User: What surface does this nanobody cover on its target, the acyl carrier protein of Nitrogeniibacter aestuarii?

Target: MKPEVIRGDVVALLRRIAPEADLDALRGDRALRAQIDIDSMDSLNILAGLAEVFGIAVPETDYGRLQTLDDIVAYVAERTGSGGG

Starting nanobody: QVQLQQSGGGLVQAGGSLRLSCAASGRYASLFNRGWFRQAPGKEREFVGGIRSSDGSTTYADSVRGRFTISRDDAKATVYLQMNSLKPEDTAVYYCATIRPAITILRPSDANIWGQGTQVTVSS

Predicted complex (target, then binder):
């Protein structure tokens, strides 16, 4: 799956979780929490949503590695079958 | 989670048309791709066509290309299968399914959630 397709899907998920956030201006290389107003419940919903929508496991030991959009896209790409599971 | 409700189907003469509907509900339903599959008596379930949620692009099995068209109504989270120029060999139970966004829609094993199925019967 191409990274730009995955990015679009992740942004769609973020829009469902934080519908008032300005996601059009989101920079992929900067922390989400530095750019949009998300609380700890939103953060948990994002991780649960990644698991539900993409069918991947996101263990708590990985949470600190998922701070930027670019990190999330790479994480999803790695786990969803570009490497074959 | 995501739930699918199918409608449409029935008996039609060869050359006729039918339109099937697949309404989705659930928190993230709009993020999944939708696919149509069918299973004729004594045969395995096979891919008919699909639509990618992100950009609306469609893919069709060779056996139906040019005769079947997939469309969607995003406001109703509903995907449609317009079946034209129907042939007796199109007789089957038709299933709507969701496919996770990172997966190419090609096989029944790629489907995540299935609808209940709708019988389509095409008489000679």
């Amino acid at each position: 799956m191409k990274p730009e397709v995955i990015r679009g899907d992740v942004v769609a998920l973020l829009r469902r979780i934080a519908p008032e956030a300005d996601l059009d201006a989101l920079r992929g290389d900067r922390a989400l929490r530095a750019q949009i107003d998300i609380d700890s419940m939103d953060s948990l919903n994002i991780l649960a949503g990644l698991a539900e929508v993409f069918g991947i496991a996101v263990p708590e030991t990985d949470y600190g590695r998922l701070q930027t959009l670019d990190d999330i896209v790479a994480y999803v790409a790695e786990r969803t079958g570009s490497g074959g599971g | 989670q995501v739930q699918l409700q199918q409608s449409g189907g029935g008996l039609v003469q060869a050359g006729g048309s039918l339109r099937l509907s697949c309404a989705a509900s659930g928190r993230y339903a709009s993020l999944f791709n939708r696919g149509w599959f069918r299973q004729a008596p004594g045969k395995e379930r096979e891919f008919v066509g699909g639509i990618r949620s992100s950009d609306g692009s469609t893919t069709y099995a060779d056996s139906v290309r040019g005769r079947f068209t997939i469309s969607r109504d995003d406001a109703k989270a509903t995907v449609y299968l317009q079946m034209n120029s129907l042939k007796p060999e199109d007789t089957a139970v038709y299933y709507c399914a969701t496919i996770r966004p990172a997966i190419t829609i090609l096989r029944p094993s790629d489907a995540n959630i299935w609808g209940q199925g709708t019988q389509v019967t095409v008489s000679s």

Advisor: It covers a helical face where the target's Leu13, Val53 and Phe54 form a hydrophobic patch, edged by Asp9, Arg16 and Glu52. Numbering runs sequentially along each chain, without an antibody scheme. All structures and outcomes here are computed, with no experimental check. Each trial mutates the template, the best nanobody so far.

User: In CDR3, Pro101 rests against the target's Asp9, Val53 and Phe54. What about proline 101 to isoleucine?

Advisor: It comes out behind in the prediction, with no reliable pose. In this template, the loop may depend on proline's rigidity.

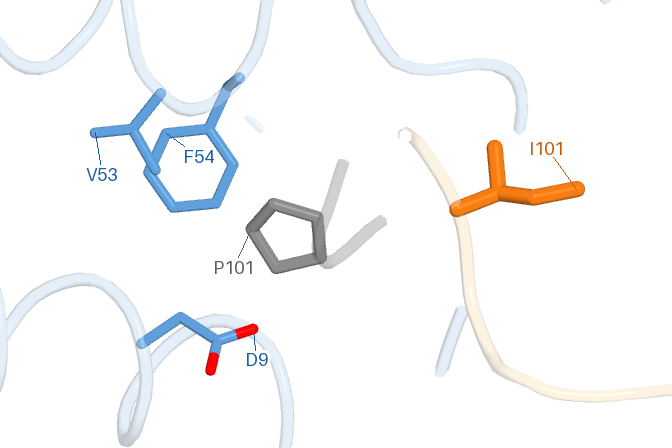
Proline 101 to isoleucine, overlaid on the template's pose near Asp9, Val53 and Phe54, with the old side chain gray, the new orange and target residues blue. Only one of the repeated predictions is pictured each time, with dashes for its possible hydrogen bonds; a bond that most other predictions lack is treated as absent in the text.

User: And proline 101 to arginine, at the same spot?

Advisor: This is predicted to bind worse, and its placement is uncertain. A long, charged side chain may suit the partly hydrophobic site poorly.

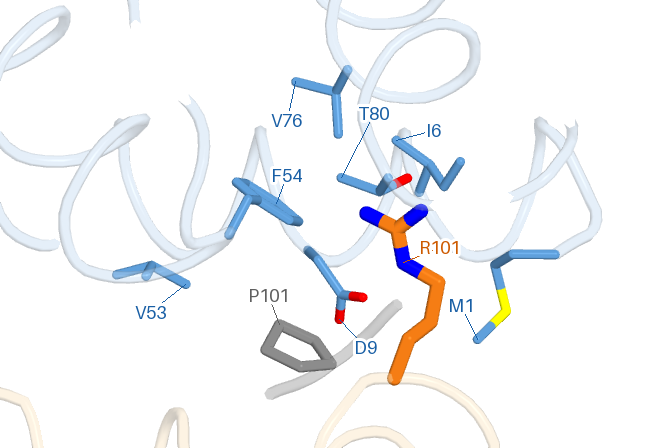
Proline 101 to arginine, overlaid near the target's Asp9, Val53 and Phe54.

User: CDR1's Tyr28 lies against the target's Leu13, Arg16, Gly49, Glu52 and Val53. What does tyrosine 28 to histidine do?

Advisor: The variant falls behind in the prediction and finds no convincing pose. The smaller, more polar ring probably covers this broad patch less well.

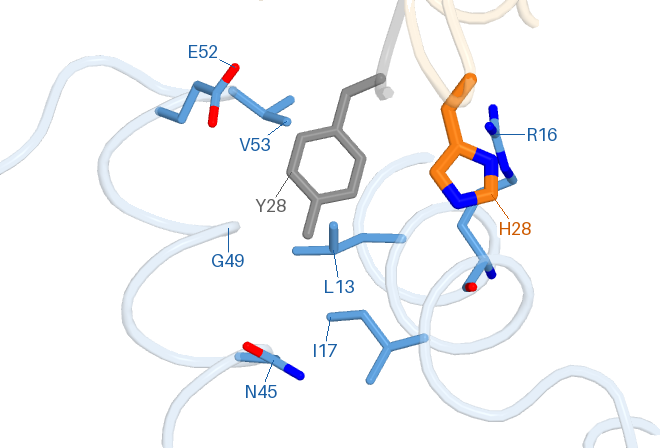
Tyrosine 28 to histidine, overlaid near the target's Leu13, Arg16 and Val53.

User: Suppose proline 101 to isoleucine comes with serine 54 to glycine, where CDR2 grazes the target's Asp9?

Advisor: Predicted binding is worse, without a dependable pose. Glycine evidently fails to rescue the isoleucine.

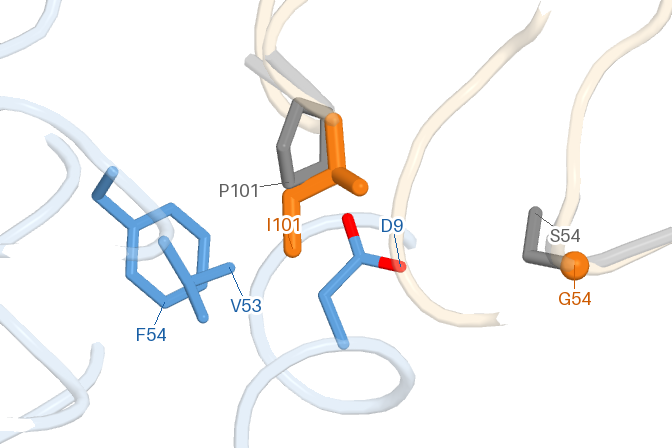
Proline 101 to isoleucine with serine 54 to glycine, overlaid near the target's Asp9, Val53 and Phe54.

User: Leu31 meets the target's Ala12, Leu13 and Val53, and Phe32 also meets Val53. How about leucine 31 to phenylalanine with phenylalanine 32 to leucine?

Advisor: The swap comes out behind in the prediction, its position unresolved. Both residues stay hydrophobic, so shape may matter, though either mutation could be responsible.

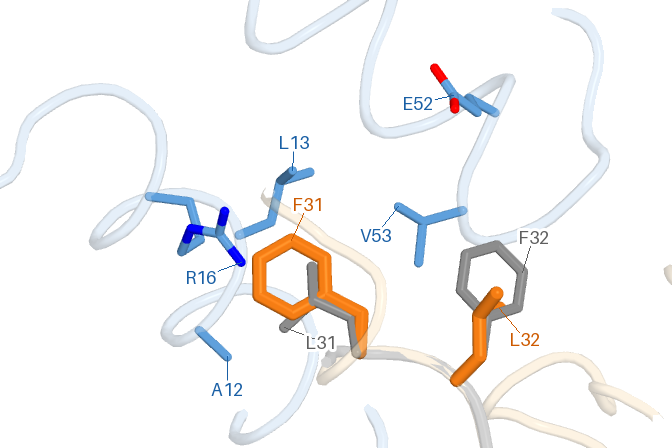
Leucine 31 to phenylalanine and phenylalanine 32 to leucine, overlaid near the target's Ala12, Leu13 and Val53.

User: Arg52 only brushes the target's Val5. What follows from arginine 52 to histidine?

Advisor: It is predicted to bind worse, with no trustworthy pose. So faint a contact doesn't explain that, though losing positive charge near an acidic target might.

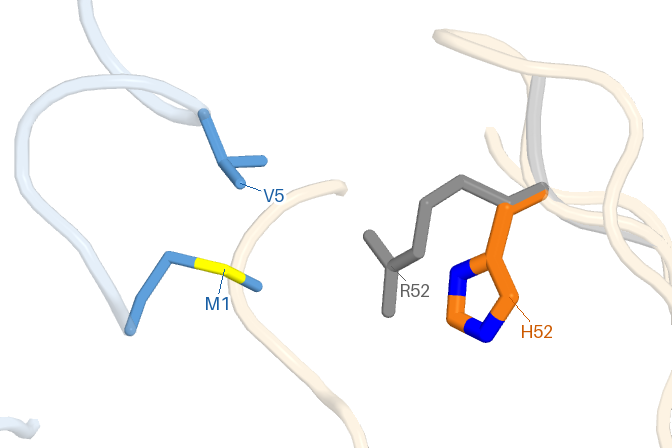
Arginine 52 to histidine, overlaid near the target's Met1 and Val5.

User: Arg100 hydrogen-bonds to the backbone of the target's Glu52 and touches Gly55. And arginine 100 to tyrosine?

Advisor: The prediction puts it behind and cannot place it firmly. A rigid ring may not reproduce arginine's flexible reach to that helix end.

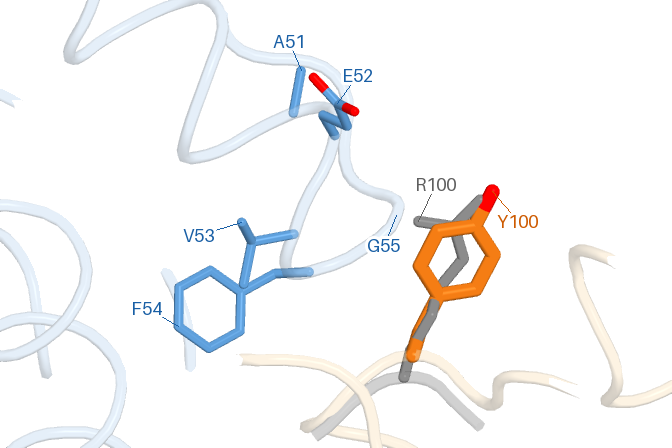
Arginine 100 to tyrosine, near the target's Glu52, Val53 and Gly55.

User: Arg27's backbone hydrogen-bonds to the target's Arg16, while Ala102 touches Thr80 on the target. What about arginine 27 to valine with alanine 102 to phenylalanine?

Advisor: Together they are predicted to bind worse, and no clear pose emerges. Phenylalanine may crowd position 102, but its effect isn't isolated.

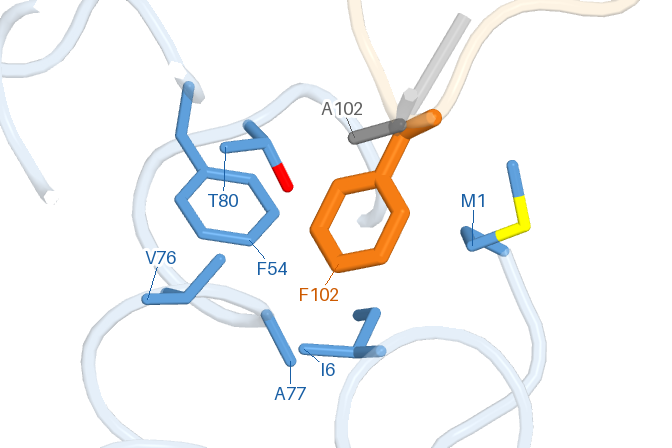
Alanine 102 to phenylalanine, overlaid near the target's Phe54, Val76 and Thr80.

User: At those same CDR3 contacts, how do proline 101 to asparagine and alanine 102 to tryptophan fare?

Advisor: They come out behind in the prediction, again without a settled pose. Polarity at 101 or bulk at 102 could be the cause.

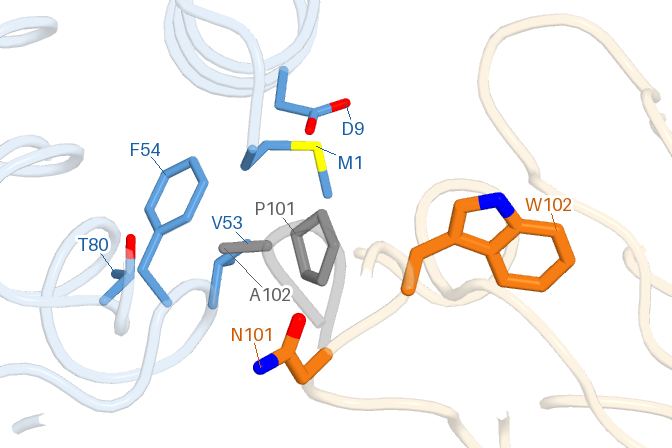
Proline 101 to asparagine and alanine 102 to tryptophan, overlaid near the target's Val53, Phe54 and Thr80.

User: What of arginine 27 to phenylalanine, by the target's Arg16, with leucine 31 to glycine, by its Leu13?

Advisor: Predicted binding worsens, and the pose is doubtful. Glycine removes a hydrophobic side chain from the patch, a plausible but unseparated cause.

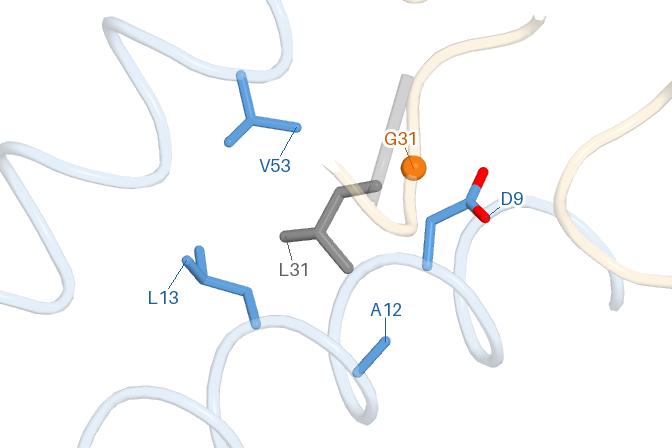
Leucine 31 to glycine, overlaid near the target's Ala12, Leu13 and Val53.

User: And arginine 27 to tyrosine with alanine 102 to serine, by the target's Arg16 and Thr80 respectively?

Advisor: This pair comes out ahead in the prediction and becomes the template. Tyr27 keeps the backbone bond and also leans on Arg16. Ser102 sits against the target's Gly8, hydrogen-bonding to Asp9 and Val5's backbone. Removing like-charge repulsion and adding a small hydrogen-bond donor could both help.

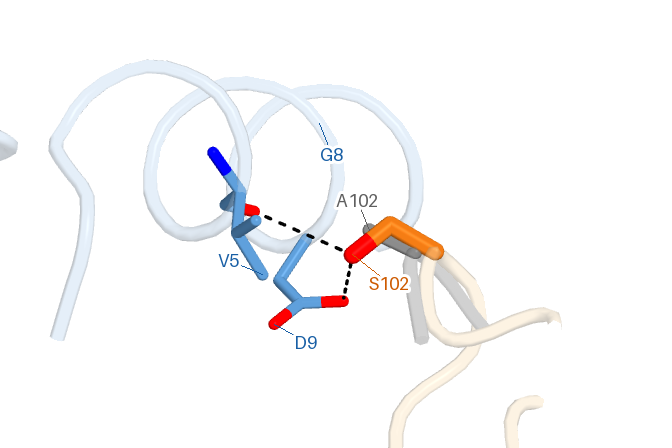
Alanine 102 to serine near the target's Val5, Gly8 and Asp9, with the old binder overlaid on the new pose.

User: Leu31 now touches the target's Ala12 and Leu13. What about leucine 31 to valine?

Advisor: It is predicted to bind far better and is carried forward. Val31 keeps both contacts and adds the target's Arg16. Tyr27 reaches the target's Asn45, and Ser102 bonds to Asp9's backbone. The shorter side chain probably lets CDR1 settle closer.

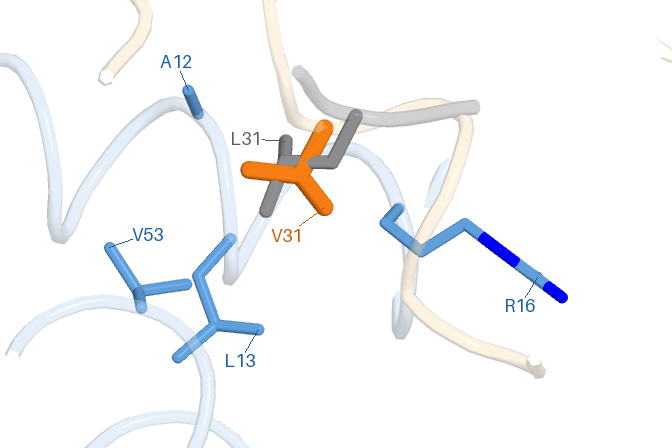
Leucine 31 to valine, near the target's Ala12, Leu13, Arg16 and Val53.

User: Phe32 lies on the target's Glu52 and Val53, and Asn112 skims Val53. How about phenylalanine 32 to tyrosine with asparagine 112 to arginine?

Advisor: The prediction places them behind. Both new residues hydrogen-bond to Glu52's backbone, and Tyr32 retains Val53, but the nanobody's Val2 loses its backbone bond and packing with Glu52. The new bonds may simply displace better contacts.

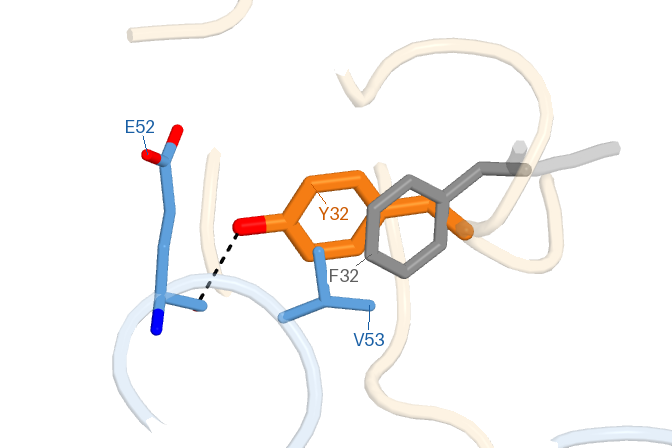
Phenylalanine 32 to tyrosine, near the target's Glu52 and Val53.

User: Ile105 has no consistent target contact. What does isoleucine 105 to threonine do?

Advisor: The prediction is essentially level, so the template stays. Thr105 also makes no lasting contact, which probably explains the tolerance, although Tyr27 loses touch with the target's Asn45.

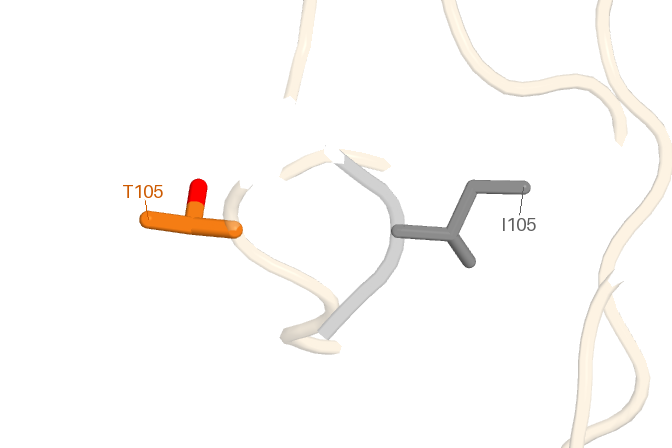
Isoleucine 105 to threonine, with the old binder overlaid on the new pose and no target residue close enough to draw.

User: Ile99 makes no stable target contact, and Pro101 now touches the target's Asp9 and Ala12. What about isoleucine 99 to phenylalanine with proline 101 to isoleucine?

Advisor: The combination is predicted to bind better and becomes the template. Ile101 nestles against the target's Asp9, Val53 and Phe54 and forms a backbone-to-backbone hydrogen bond with Val53, plausibly using the amide hydrogen proline lacks. Tyr28 and Val31 gain Val53, and Arg52 forms a salt bridge with Asp9. The nanobody's Val2 releases Glu52, and its Ser30 loses a bond to Arg16.

Phe99 stays off the target but may shape the loop. Since the same isoleucine came out behind earlier, its value seems to depend on Phe99, the intervening mutations, or both.

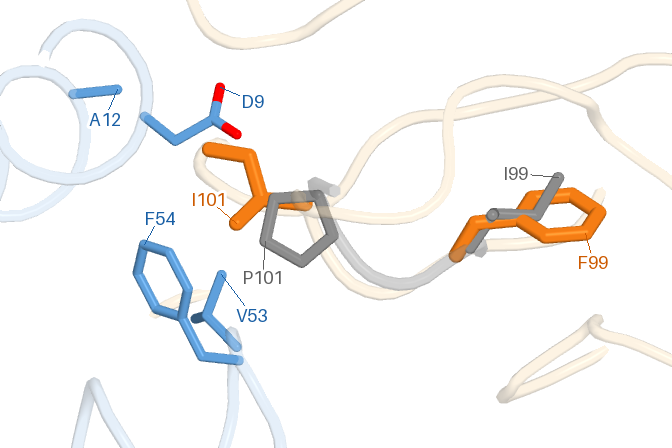
Proline 101 to isoleucine and isoleucine 99 to phenylalanine near the target's Asp9, Val53 and Phe54, with the old binder overlaid on the new pose.

User: Ser54 grazes the target's Gly8, Asp9 and Ala12, while Thr104 has no regular contact. And serine 54 to glycine with threonine 104 to tyrosine?

Advisor: Predicted binding is about unchanged, and neither is kept. Gly54 stays peripheral, while Tyr104 touches the target's Met1 and Val5 and hydrogen-bonds to Asp9. The contacts don't explain why this brings no gain.

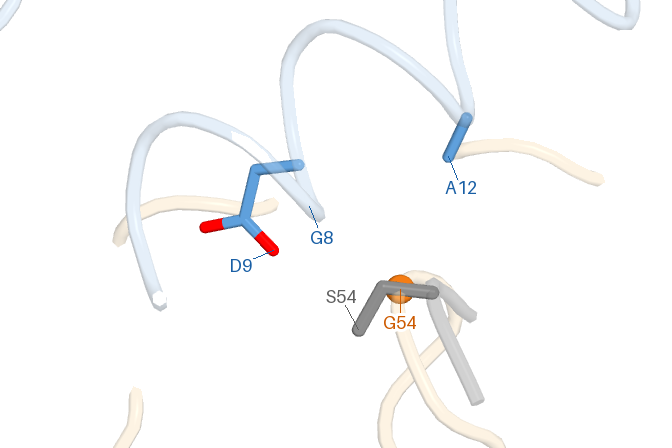
Serine 54 to glycine, near the target's Gly8, Asp9 and Ala12.

User: Which design is best overall?

Advisor: The one carrying Tyr27, Val31, Phe99, Ile101 and Ser102. It is predicted to bind far better than the start, with a confidently modelled interface.

Its sequence: QVQLQQSGGGLVQAGGSLRLSCAASGYYASVFNRGWFRQAPGKEREFVGGIRSSDGSTTYADSVRGRFTISRDDAKATVYLQMNSLKPEDTAVYYCATFRISITILRPSDANIWGQGTQVTVSS

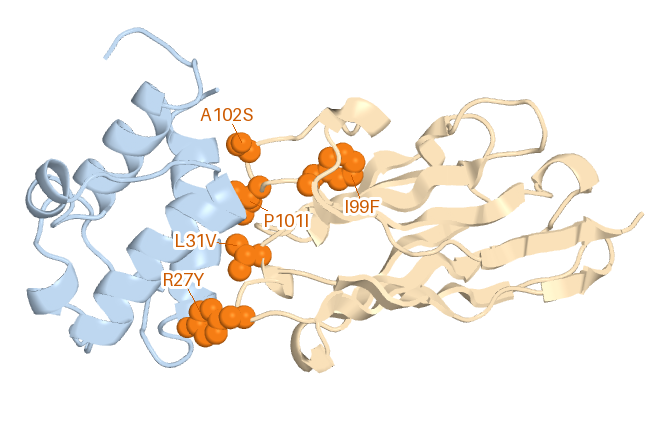
The final complex, with the target pale blue, the nanobody pale orange and the mutated side chains as orange spheres.

User: So what does this target want from a binder?

Advisor: The predictions favor hydrophobic cover over the target's Leu13, Val53 and Phe54. The nanobody supplies Tyr28, which also hydrogen-bonds to the target's backbone at Asn45 and Gly49, compact Val31, aromatic Phe32 and, in the right context, Ile101. Valine at 31 is the clearest single gain.

Around the rim, they favor Tyr27 against the target's Arg16, Arg52 opposite its Asp9, and Arg100 by its Val53 and Gly55. Small residues look preferable at 102, though Ser102 is not among the final design's main contacts.

They disfavor histidine at 28 or 52, tyrosine at 100 and arginine at 101. Glycine or phenylalanine at 31 and large rings at 102 are suspect, but appear only in pairs. Extra hydrogen bonds at the edge bring no assured gain.